# Reading an Antibody Interface, Change by Change

The target is a Clp R domain-containing protein from bacteria, and the binder is an antibody Fv, one heavy-chain and one light-chain variable domain. Structures and outcomes alike are computed, not measured: wherever these notes speak of binding, they mean a prediction.

Target sequence: MAEGVRLTPDGQRALREAEQLCWRMNVAIEAPEHLLAGALLVLGEGGSVGLPDRARIEEALLLVHGAGAEPLREQVMPSPGARAALNHAVARLREMGGSAFGARDLALGVIDSGEVNPLFYRGLGIERDELFRLIGR

Starting design, heavy chain then light chain: VH: QVQLQESGAEVMKPGASVKISCKATGYIPQYNEWEWVKQRPGHGLEWIGEILVSFDSIYYNEKFKGKATFTADTSSNTAYMQLSSLTSEDSAVYYCARGGFTFQYWGQGTTLTVSS VL: DIELTQSPATLSVTPGDSVSLSCRASQSVSTFLHWYQQKSHESPRLLIKYADLRASGIPSRFSGSGSGTDFTLSINSVETEDFGMYFCQQGYTPIITFGGGTKLEIK

Here is the predicted structure of the unmutated complex.
């Protein structure tokens, strides 16, 4: 379990965005790419220059995970990779001395975890290290 | 499948404290979150707050700060809400709920009656 | 806190009628708006999540629409088991709020 961090409002919204993407795409397994996508959607709300827009993010998710043909019957559940990515993101924030976990921390931590399928960055149209740098500046 | 079982009904005197339990089976959601909701007769649903065990985060509706206290026991998959300094305004049905950030699963409700 | 205003407060209909229930938010909640049904002496039941996605097991006569501040729950051809209370709930902010409810009752 994550210890000693508090989820900020935009961090919570990022997680809610990730879950909504899964439901809308009829994907029962939340992957690291959905977590990163949710964070990017929240970060993009502020008009951040250089970040992929919603259409690009959704296209990248379709490329990696597709979409289910039928509405989900069961609750969306995290993949082992999504759990690992989230745990890494929390641990990374704590090692940097932080305690407030937001959308930025989620995005940077998921990218840094190594759990994201490289095809997702290709779908976003941006290199992993460049995306990391843009979010981290 | 997923079941949320709350503790039984309580009749309490004003000024007392009560602790309501909610035991879950068949499901541990991603953030190990628990939601608490109040419903008074003739009133709608009122969110009390949530505990996100995975983040060690608790959010209270401002109205319930100092009234409600949340804890959880991960080993028994059980959450608790303590209500303190009871008044007649606390007479209500209390629900626990889970299901990510939608309230997909609900307990059966715990009826609390506070009477002098 | 985001206030959710549901209208009408009471809606009296005959089985077979089609109805629409309104939920308005005091500020944008994007698509983070959910609908619940509560029958007498029962726990609430999730009907629609994220404005327009039916929850598992919900009949197709229920549908949702809207985004931002204005949301609608539609019931096509009301059945006798549909009478009861309907609540909207926003999950956009960490502080969650419910609407005051709409009572759907037999005319």
């Amino acid at each position: 379990m994550a210890e000693g961090v508090r989820l900020t409002p935009d961090g919570q919204r990022a997680l809610r965005e990730a879950e909504q993407l899964c439901w809308r795409m009829n994907v029962a397994i939340e992957a690291p790419e959905h977590l990163l996508a949710g964070a990017l959607l929240v970060l993009g709300e502020g008009g951040s220059v250089g970040l992929p827009d919603r259409a690009r993010i959704e296209e990248a998710l379709l490329l990696v995970h597709g979409a289910g043909a039928e509405p989900l019957r069961e609750q969306v559940m995290p993949s082992p990779g999504a759990r690992a990515a989230l745990n890494h993101a929390v641990a990374r924030l704590r090692e940097m001395g932080g305690s407030a976990f937001g959308a930025r921390d989620l995005a940077l931590g998921v990218i840094d975890s190594g759990e994201v399928n490289p095809l997702f960055y290709r779908g976003l149209g941006i290199e992993r290290d460049e995306l990391f740098r843009l979010i981290g500046r | 499948q997923v079941q949320l079982q709350e503790s039984g009904a309580e009749v309490m005197k004003p000024g007392a404290s009560v602790k309501i339990s909610c035991k879950a089976t068949g499901y541990i959601p991603q953030y190990n979150e628990w939601e608490w909701v109040k419903q008074r007769p003739g009133h709608g649903l009122e969110w009390i707050g949530e505990i996100l065990v995975s983040f060690d985060s608790i959010y209270y509706n401002e109205k319930f700060k100092g009234k409600a206290t949340f804890t959880a026991d991960t080993s028994s998959n059980t959450a608790y809400m303590q209500l303190s300094s009871l008044t007649s305004e606390d007479s209500a049905v209390y629900y626990c709920a889970r299901g990510g950030f939608t309230f997909q699963y609900w307990g059966q409700g715990t009826t609390l009656t506070v009477s002098s | 806190d985001i206030e959710l205003t549901q209208s009408p407060a009471t809606l009296s209909v005959t089985p077979g009628d089609s109805v629409s229930l309104s939920c308005r938010a005091s500020q944008s909640v994007s698509t983070f708006l959910h609908w619940y049904q509560q029958k007498s002496h029962e726990s609430p039941r999730l009907l629609i999540k994220y404005a327009d996605l039916r929850a598992s097991g919900i009949p197709s006569r229920f549908s949702g629409s809207g985004s931002g501040t204005d949301f609608t729950l539609s019931i096509n051809s009301v059945e006798t088991e549909d009478f009861g209370m309907y609540f909207c709930q926003q999950g956009y902010t960490p502080i969650i709020t419910f609407g005051g409810g709409t009572k759907l009752e037999i005319k």

Residues are numbered sequentially along each chain, not by an antibody scheme.

In the starting model, heavy-chain Phe55 sits among target Leu7, Leu15, Leu86 and Phe101, with heavy-chain Tyr31 beside it on Leu15 and Leu86. Heavy-chain Ser57 and Tyr59 hydrogen-bond to the backbone of target Leu7. The light chain covers a more polar, positively charged stretch: Phe32 lies on Arg16 and Glu17, Tyr50 on Gln20 and Trp23, and Asp52 forms a salt bridge with Arg24. This design is the first incumbent. Each variant below is built on the incumbent of the moment and compared with it.

## Heavy-chain Y27R + Y59F, light-chain T31I

This variant is predicted to bind far worse, so the incumbent stays. Tyr27 had rested on target Gln75 and Met77, Tyr59 had bonded to the backbone of Leu7, and light-chain Thr31 had bonded to Gln20. The model no longer places the binder reliably, so new contacts cannot be read. Phe59 and Ile31 both lack the hydroxyl their predecessors used, which may contribute, but the three changes cannot be separated.

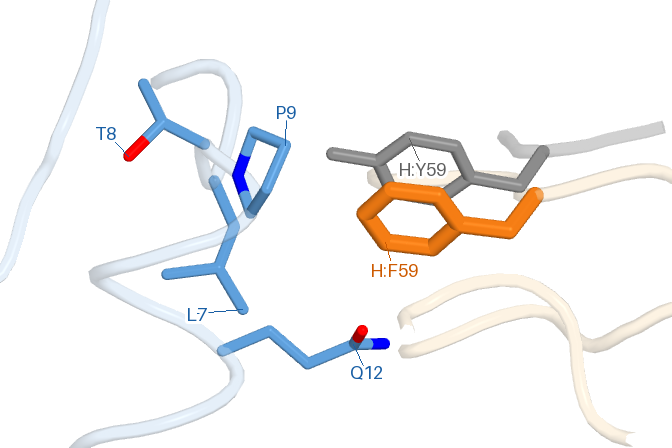
Heavy-chain Y59F near target Leu7, Thr8, Pro9 and Gln12, with the old side chain gray, the new one orange and the target blue. These views use one predicted model apiece and draw its polar contacts as dashes; the discussion ignores those that don't recur across predictions.

## Heavy-chain Y31N + light-chain F32L

The pair is predicted to be severely damaging, and the incumbent is kept. Tyr31 had covered target Leu15 and Leu86, while light-chain Phe32 had covered Arg16 and Glu17. Again the predicted placement is unreliable. Both changes remove an aromatic ring, and small, polar Asn is probably a poor match for two leucines; which loss matters more is unknown.

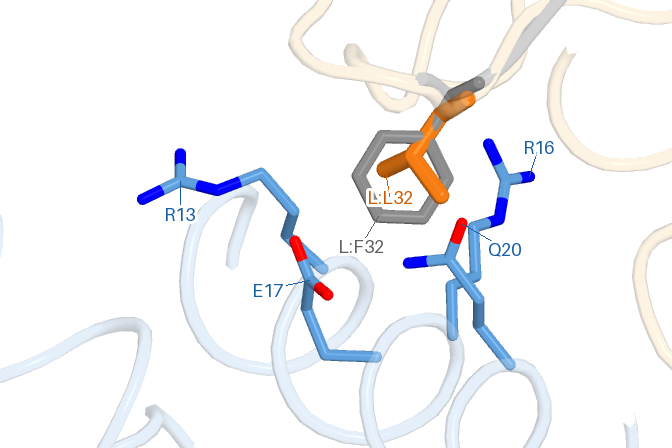
Light-chain F32L near target Arg13, Arg16, Glu17 and Gln20.

## Light-chain Y50F + Y92V

Together these changes are predicted to weaken binding, and the incumbent stands. Phe50 still lies on target Gln20 and Trp23 and keeps its backbone hydrogen bond to Arg24; Val92 still touches Arg13, as Tyr92 did. The listed contacts therefore do not explain the loss.

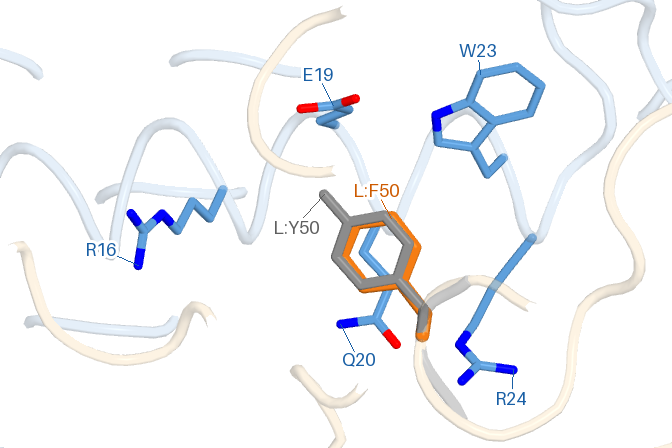
Light-chain Y50F near target Arg16, Glu19, Gln20, Trp23 and Arg24.

## Heavy-chain Q30K + E50H

This variant is a better predicted binder and becomes the incumbent. Gln30 had hydrogen-bonded to target Glu30 and rested on Pro78. Lys30 keeps the proline contact and forms salt bridges with both Glu19 and Glu30, a plausible benefit of placing positive charge beside two acids. His50, by contrast, gives up Glu50's hydrogen bond to Gln12 and only grazes that residue. The gain belongs to the pair, since neither change is tested alone.

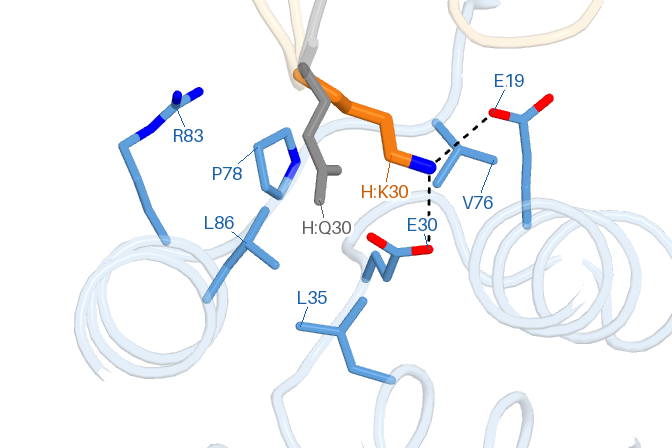
Heavy-chain Q30K near target Glu19, Glu30, Leu35, Val76, Pro78, Arg83 and Leu86.

## Heavy-chain K30R + D56S + G99D

The trio is predicted to bind worse; the incumbent remains. Arg30 looks good on paper, keeping both salt bridges and adding a hydrogen bond to the backbone of target Val76. Ser56, like Asp56, makes only light contact near Gly4 and Val5. Asp99 loses Gly99's slight contact with Glu19, and like charges there may be unfavorable. The light chain's Tyr50 also leaves Trp23. No single change can be blamed.

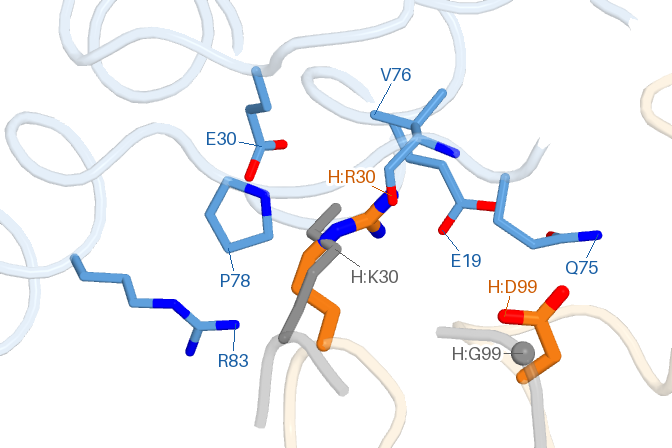
Heavy-chain K30R and G99D near target Glu19, Glu30, Gln75, Val76, Pro78 and Arg83.

## Heavy-chain H50E + Q104R

This variant is predicted to strengthen binding and is carried forward. Glu50, the starting residue, returns: it recovers the hydrogen bond to target Gln12 and adds a salt bridge with Arg16, as its negative charge would allow. Arg104 gains a hydrogen bond to the backbone of Arg73, where Gln104 had no lasting contact. Either or both could underlie the gain.

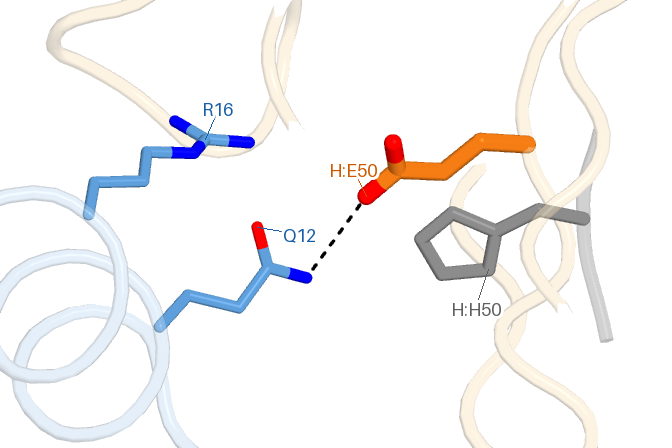
Heavy-chain H50E near target Gln12 and Arg16.

## Heavy-chain K30R + T102V

Binding is predicted to be weaker here, and the incumbent holds. This time Arg30 keeps its salt bridge with target Glu30 and its contact with Pro78 but loses the one with Glu19, which may account for part of the drop. Residue 102 has no lasting target contact before or after, so any effect from Val102 is not visible at the interface.

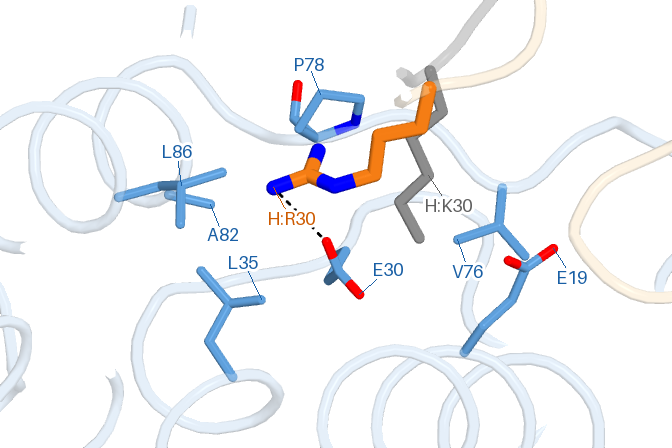
Heavy-chain K30R near target Glu19, Glu30, Leu35, Val76, Pro78, Ala82 and Leu86.

## Heavy-chain E50S + L52I + D56S

The combination is predicted to be advantageous and becomes the incumbent. That is surprising at position 50, where Ser loses both the hydrogen bond to target Gln12 and the salt bridge with Arg16. Ile52 touches Leu7 and Gln12 as lightly as Leu52 did. Ser56 now brushes Glu3, and removing Asp's negative charge near that acid may help. Nearby, Phe55 gains contact with Val5. The contacts do not settle which change matters.

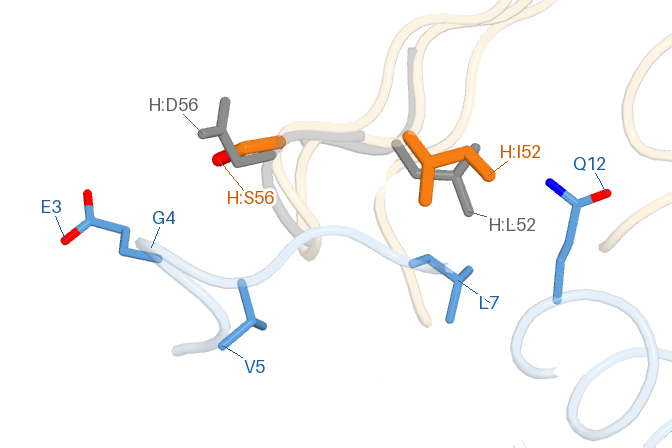
Heavy-chain L52I and D56S near target Glu3, Gly4, Val5, Leu7 and Gln12.

## Heavy-chain F55H + light-chain Y92W

This pair is predicted to bind far worse, leaving the incumbent in place. Phe55 had by now gathered target Ala2, Val5, Leu7, Leu15, Leu86 and Phe101 around it; light-chain Tyr92 lay on Arg13. The variant's placement is unreliable. His is aromatic but more polar than Phe, a likely mismatch for such greasy surroundings, though Trp92 may share the blame.

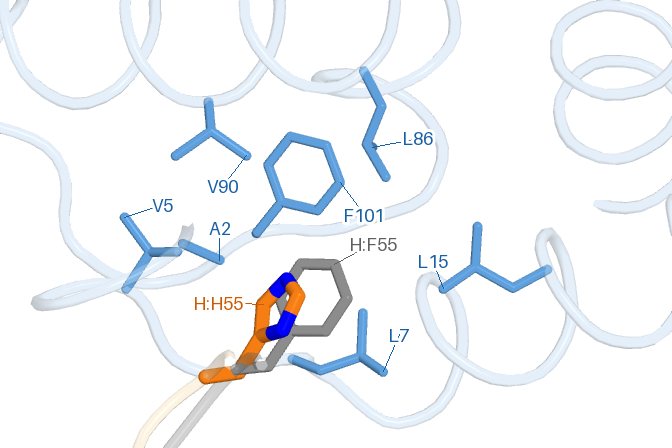
Heavy-chain F55H, laid onto the earlier design's pose, near target Ala2, Val5, Leu7, Leu15, Leu86, Val90 and Phe101.

## Light-chain T31I + Y92F

The variant is a much poorer predicted binder, and the incumbent stays. Ile31 still rests on target Gln20 but cannot make Thr31's side-chain hydrogen bond, a plausible cost. Phe92 keeps the contact with Arg13. Heavy-chain Phe101 also loses its backbone hydrogen bond to Arg16.

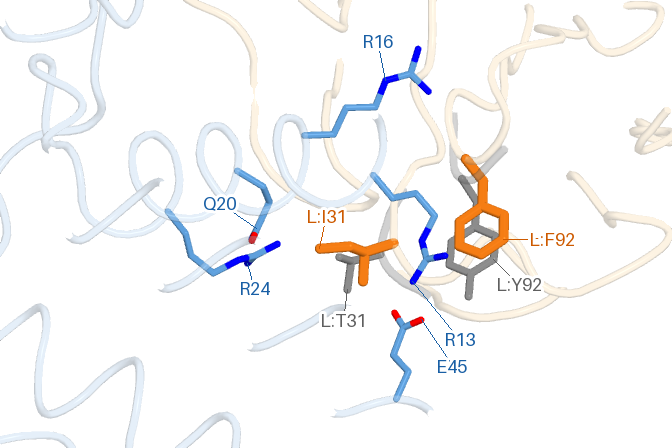
Light-chain T31I and Y92F near target Arg13, Arg16, Gln20, Arg24 and Glu45.

## Heavy-chain S57T + Y59R

These changes are predicted to be tolerated, with binding about the same, so the incumbent is retained. Thr57 and Arg59 both preserve the hydrogen bonds to the backbone of target Leu7, and Arg59 adds one to Gln12. Losses elsewhere, including light-chain Pro94's contact with Gln12, may offset that addition.

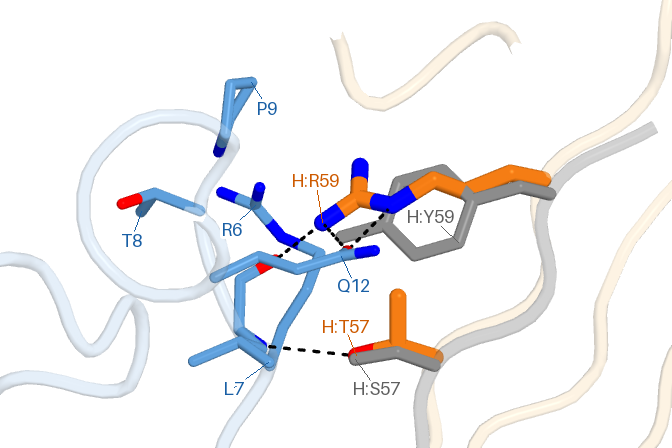
Heavy-chain S57T and Y59R near target Arg6, Leu7, Thr8, Pro9 and Gln12.

## Heavy-chain F55V + S56G, light-chain Y92F

The trio is predicted to be severely damaging; the incumbent is unchanged. No reliable placement emerges. Val55 is hydrophobic but much smaller than Phe55, so it probably fills the space among target Leu7, Leu86 and Phe101 poorly. Ser56 had made only light contacts, and Phe92 was also present in an earlier losing pair, so its share is open.

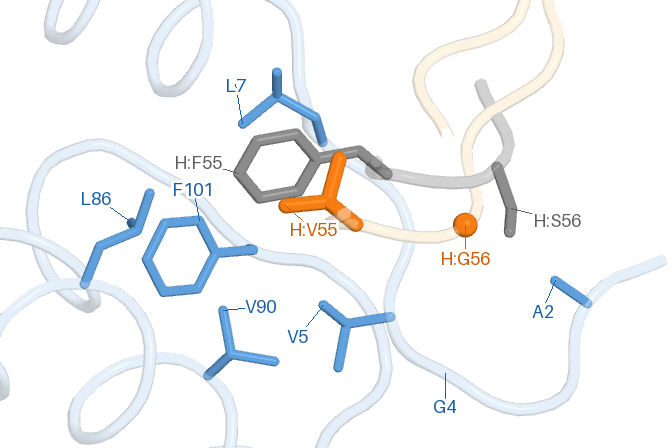
Heavy-chain F55V and S56G near target Ala2, Gly4, Val5, Leu7, Leu86, Val90 and Phe101.

## Heavy-chain Y27F + F55M, light-chain D52G

Binding is predicted to weaken, and the incumbent stays. Phe27 keeps Tyr27's contact with target Gln75. Met55 retains only Leu7 and Phe101 from Phe55's wide set of neighbors, and Gly52 has no side chain to form Asp52's salt bridge with Arg24. Both losses plausibly contribute.

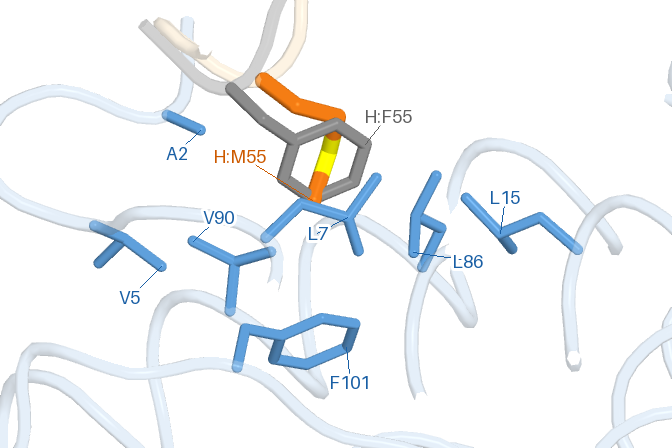
Heavy-chain F55M near target Ala2, Val5, Leu7, Leu15, Leu86, Val90 and Phe101.

## Heavy-chain I52V + S57G

This pair is predicted to bind far worse and is not adopted. Gly57 has no hydroxyl, so the hydrogen bond to the backbone of target Leu7 disappears, a likely contributor. The smaller Val52 loses Ile52's light touches on Leu7 and Gln12, and heavy-chain Tyr31 comes away from Leu86.

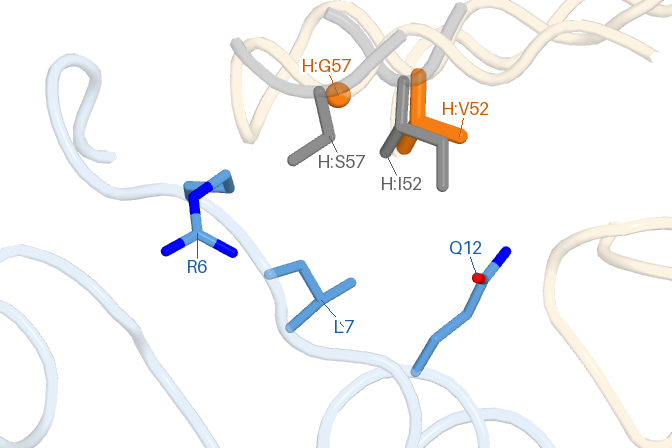
Heavy-chain I52V and S57G near target Arg6, Leu7 and Gln12.

## The overall best

The best design is the incumbent set by E50S + L52I + D56S. It differs from the start by heavy-chain Q30K, E50S, L52I, D56S and Q104R, and is predicted to bind much better than the starting design. Arg104 has no lasting target contact in its final model, so its role remains uncertain.

Best design, heavy chain then light chain: VH: QVQLQESGAEVMKPGASVKISCKATGYIPKYNEWEWVKQRPGHGLEWIGSIIVSFSSIYYNEKFKGKATFTADTSSNTAYMQLSSLTSEDSAVYYCARGGFTFRYWGQGTTLTVSS VL: DIELTQSPATLSVTPGDSVSLSCRASQSVSTFLHWYQQKSHESPRLLIKYADLRASGIPSRFSGSGSGTDFTLSINSVETEDFGMYFCQQGYTPIITFGGGTKLEIK

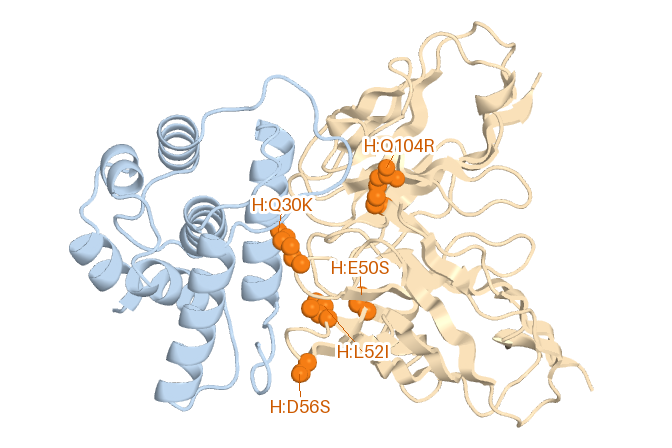
The whole final complex, with the target pale blue, the binder pale orange and the side chains that differ from the start shown as orange spheres.

## What this target wants from a binder

The predictions favor a large, greasy aromatic at heavy-chain 55, facing target Leu7, Leu15, Leu86 and Phe101. His, Val and Met all appear in losing variants, though never alone. Tyr31 supports the same patch, but its one replacement was paired with the loss of light-chain Phe32.

At heavy-chain 30, they favor Lys beside target Glu19 and Glu30. Arg carries the same charge, yet both variants containing it lose, so charge alone may not be enough. Near these acids, an added negative charge such as Asp99 looks risky.

Along target Leu7, a side chain that can hydrogen-bond to the backbone seems to matter: Ser or Thr at heavy-chain 57, Tyr or Arg at 59. Gly57 and Phe59 both occur in heavily losing combinations.

On the light chain, the safest course is to keep Thr31 for target Gln20, Asp52 for Arg24, and Tyr50 and Tyr92 as they are. Ile31 falls in two heavily losing variants. Val, Trp and Phe at 92 all accompany losses, but other changes came with each.

Heavy-chain 50 remains unsettled: Glu, His and Ser each appear in a winning combination. It is a reminder that a lost contact does not always mean a poorer predicted binder.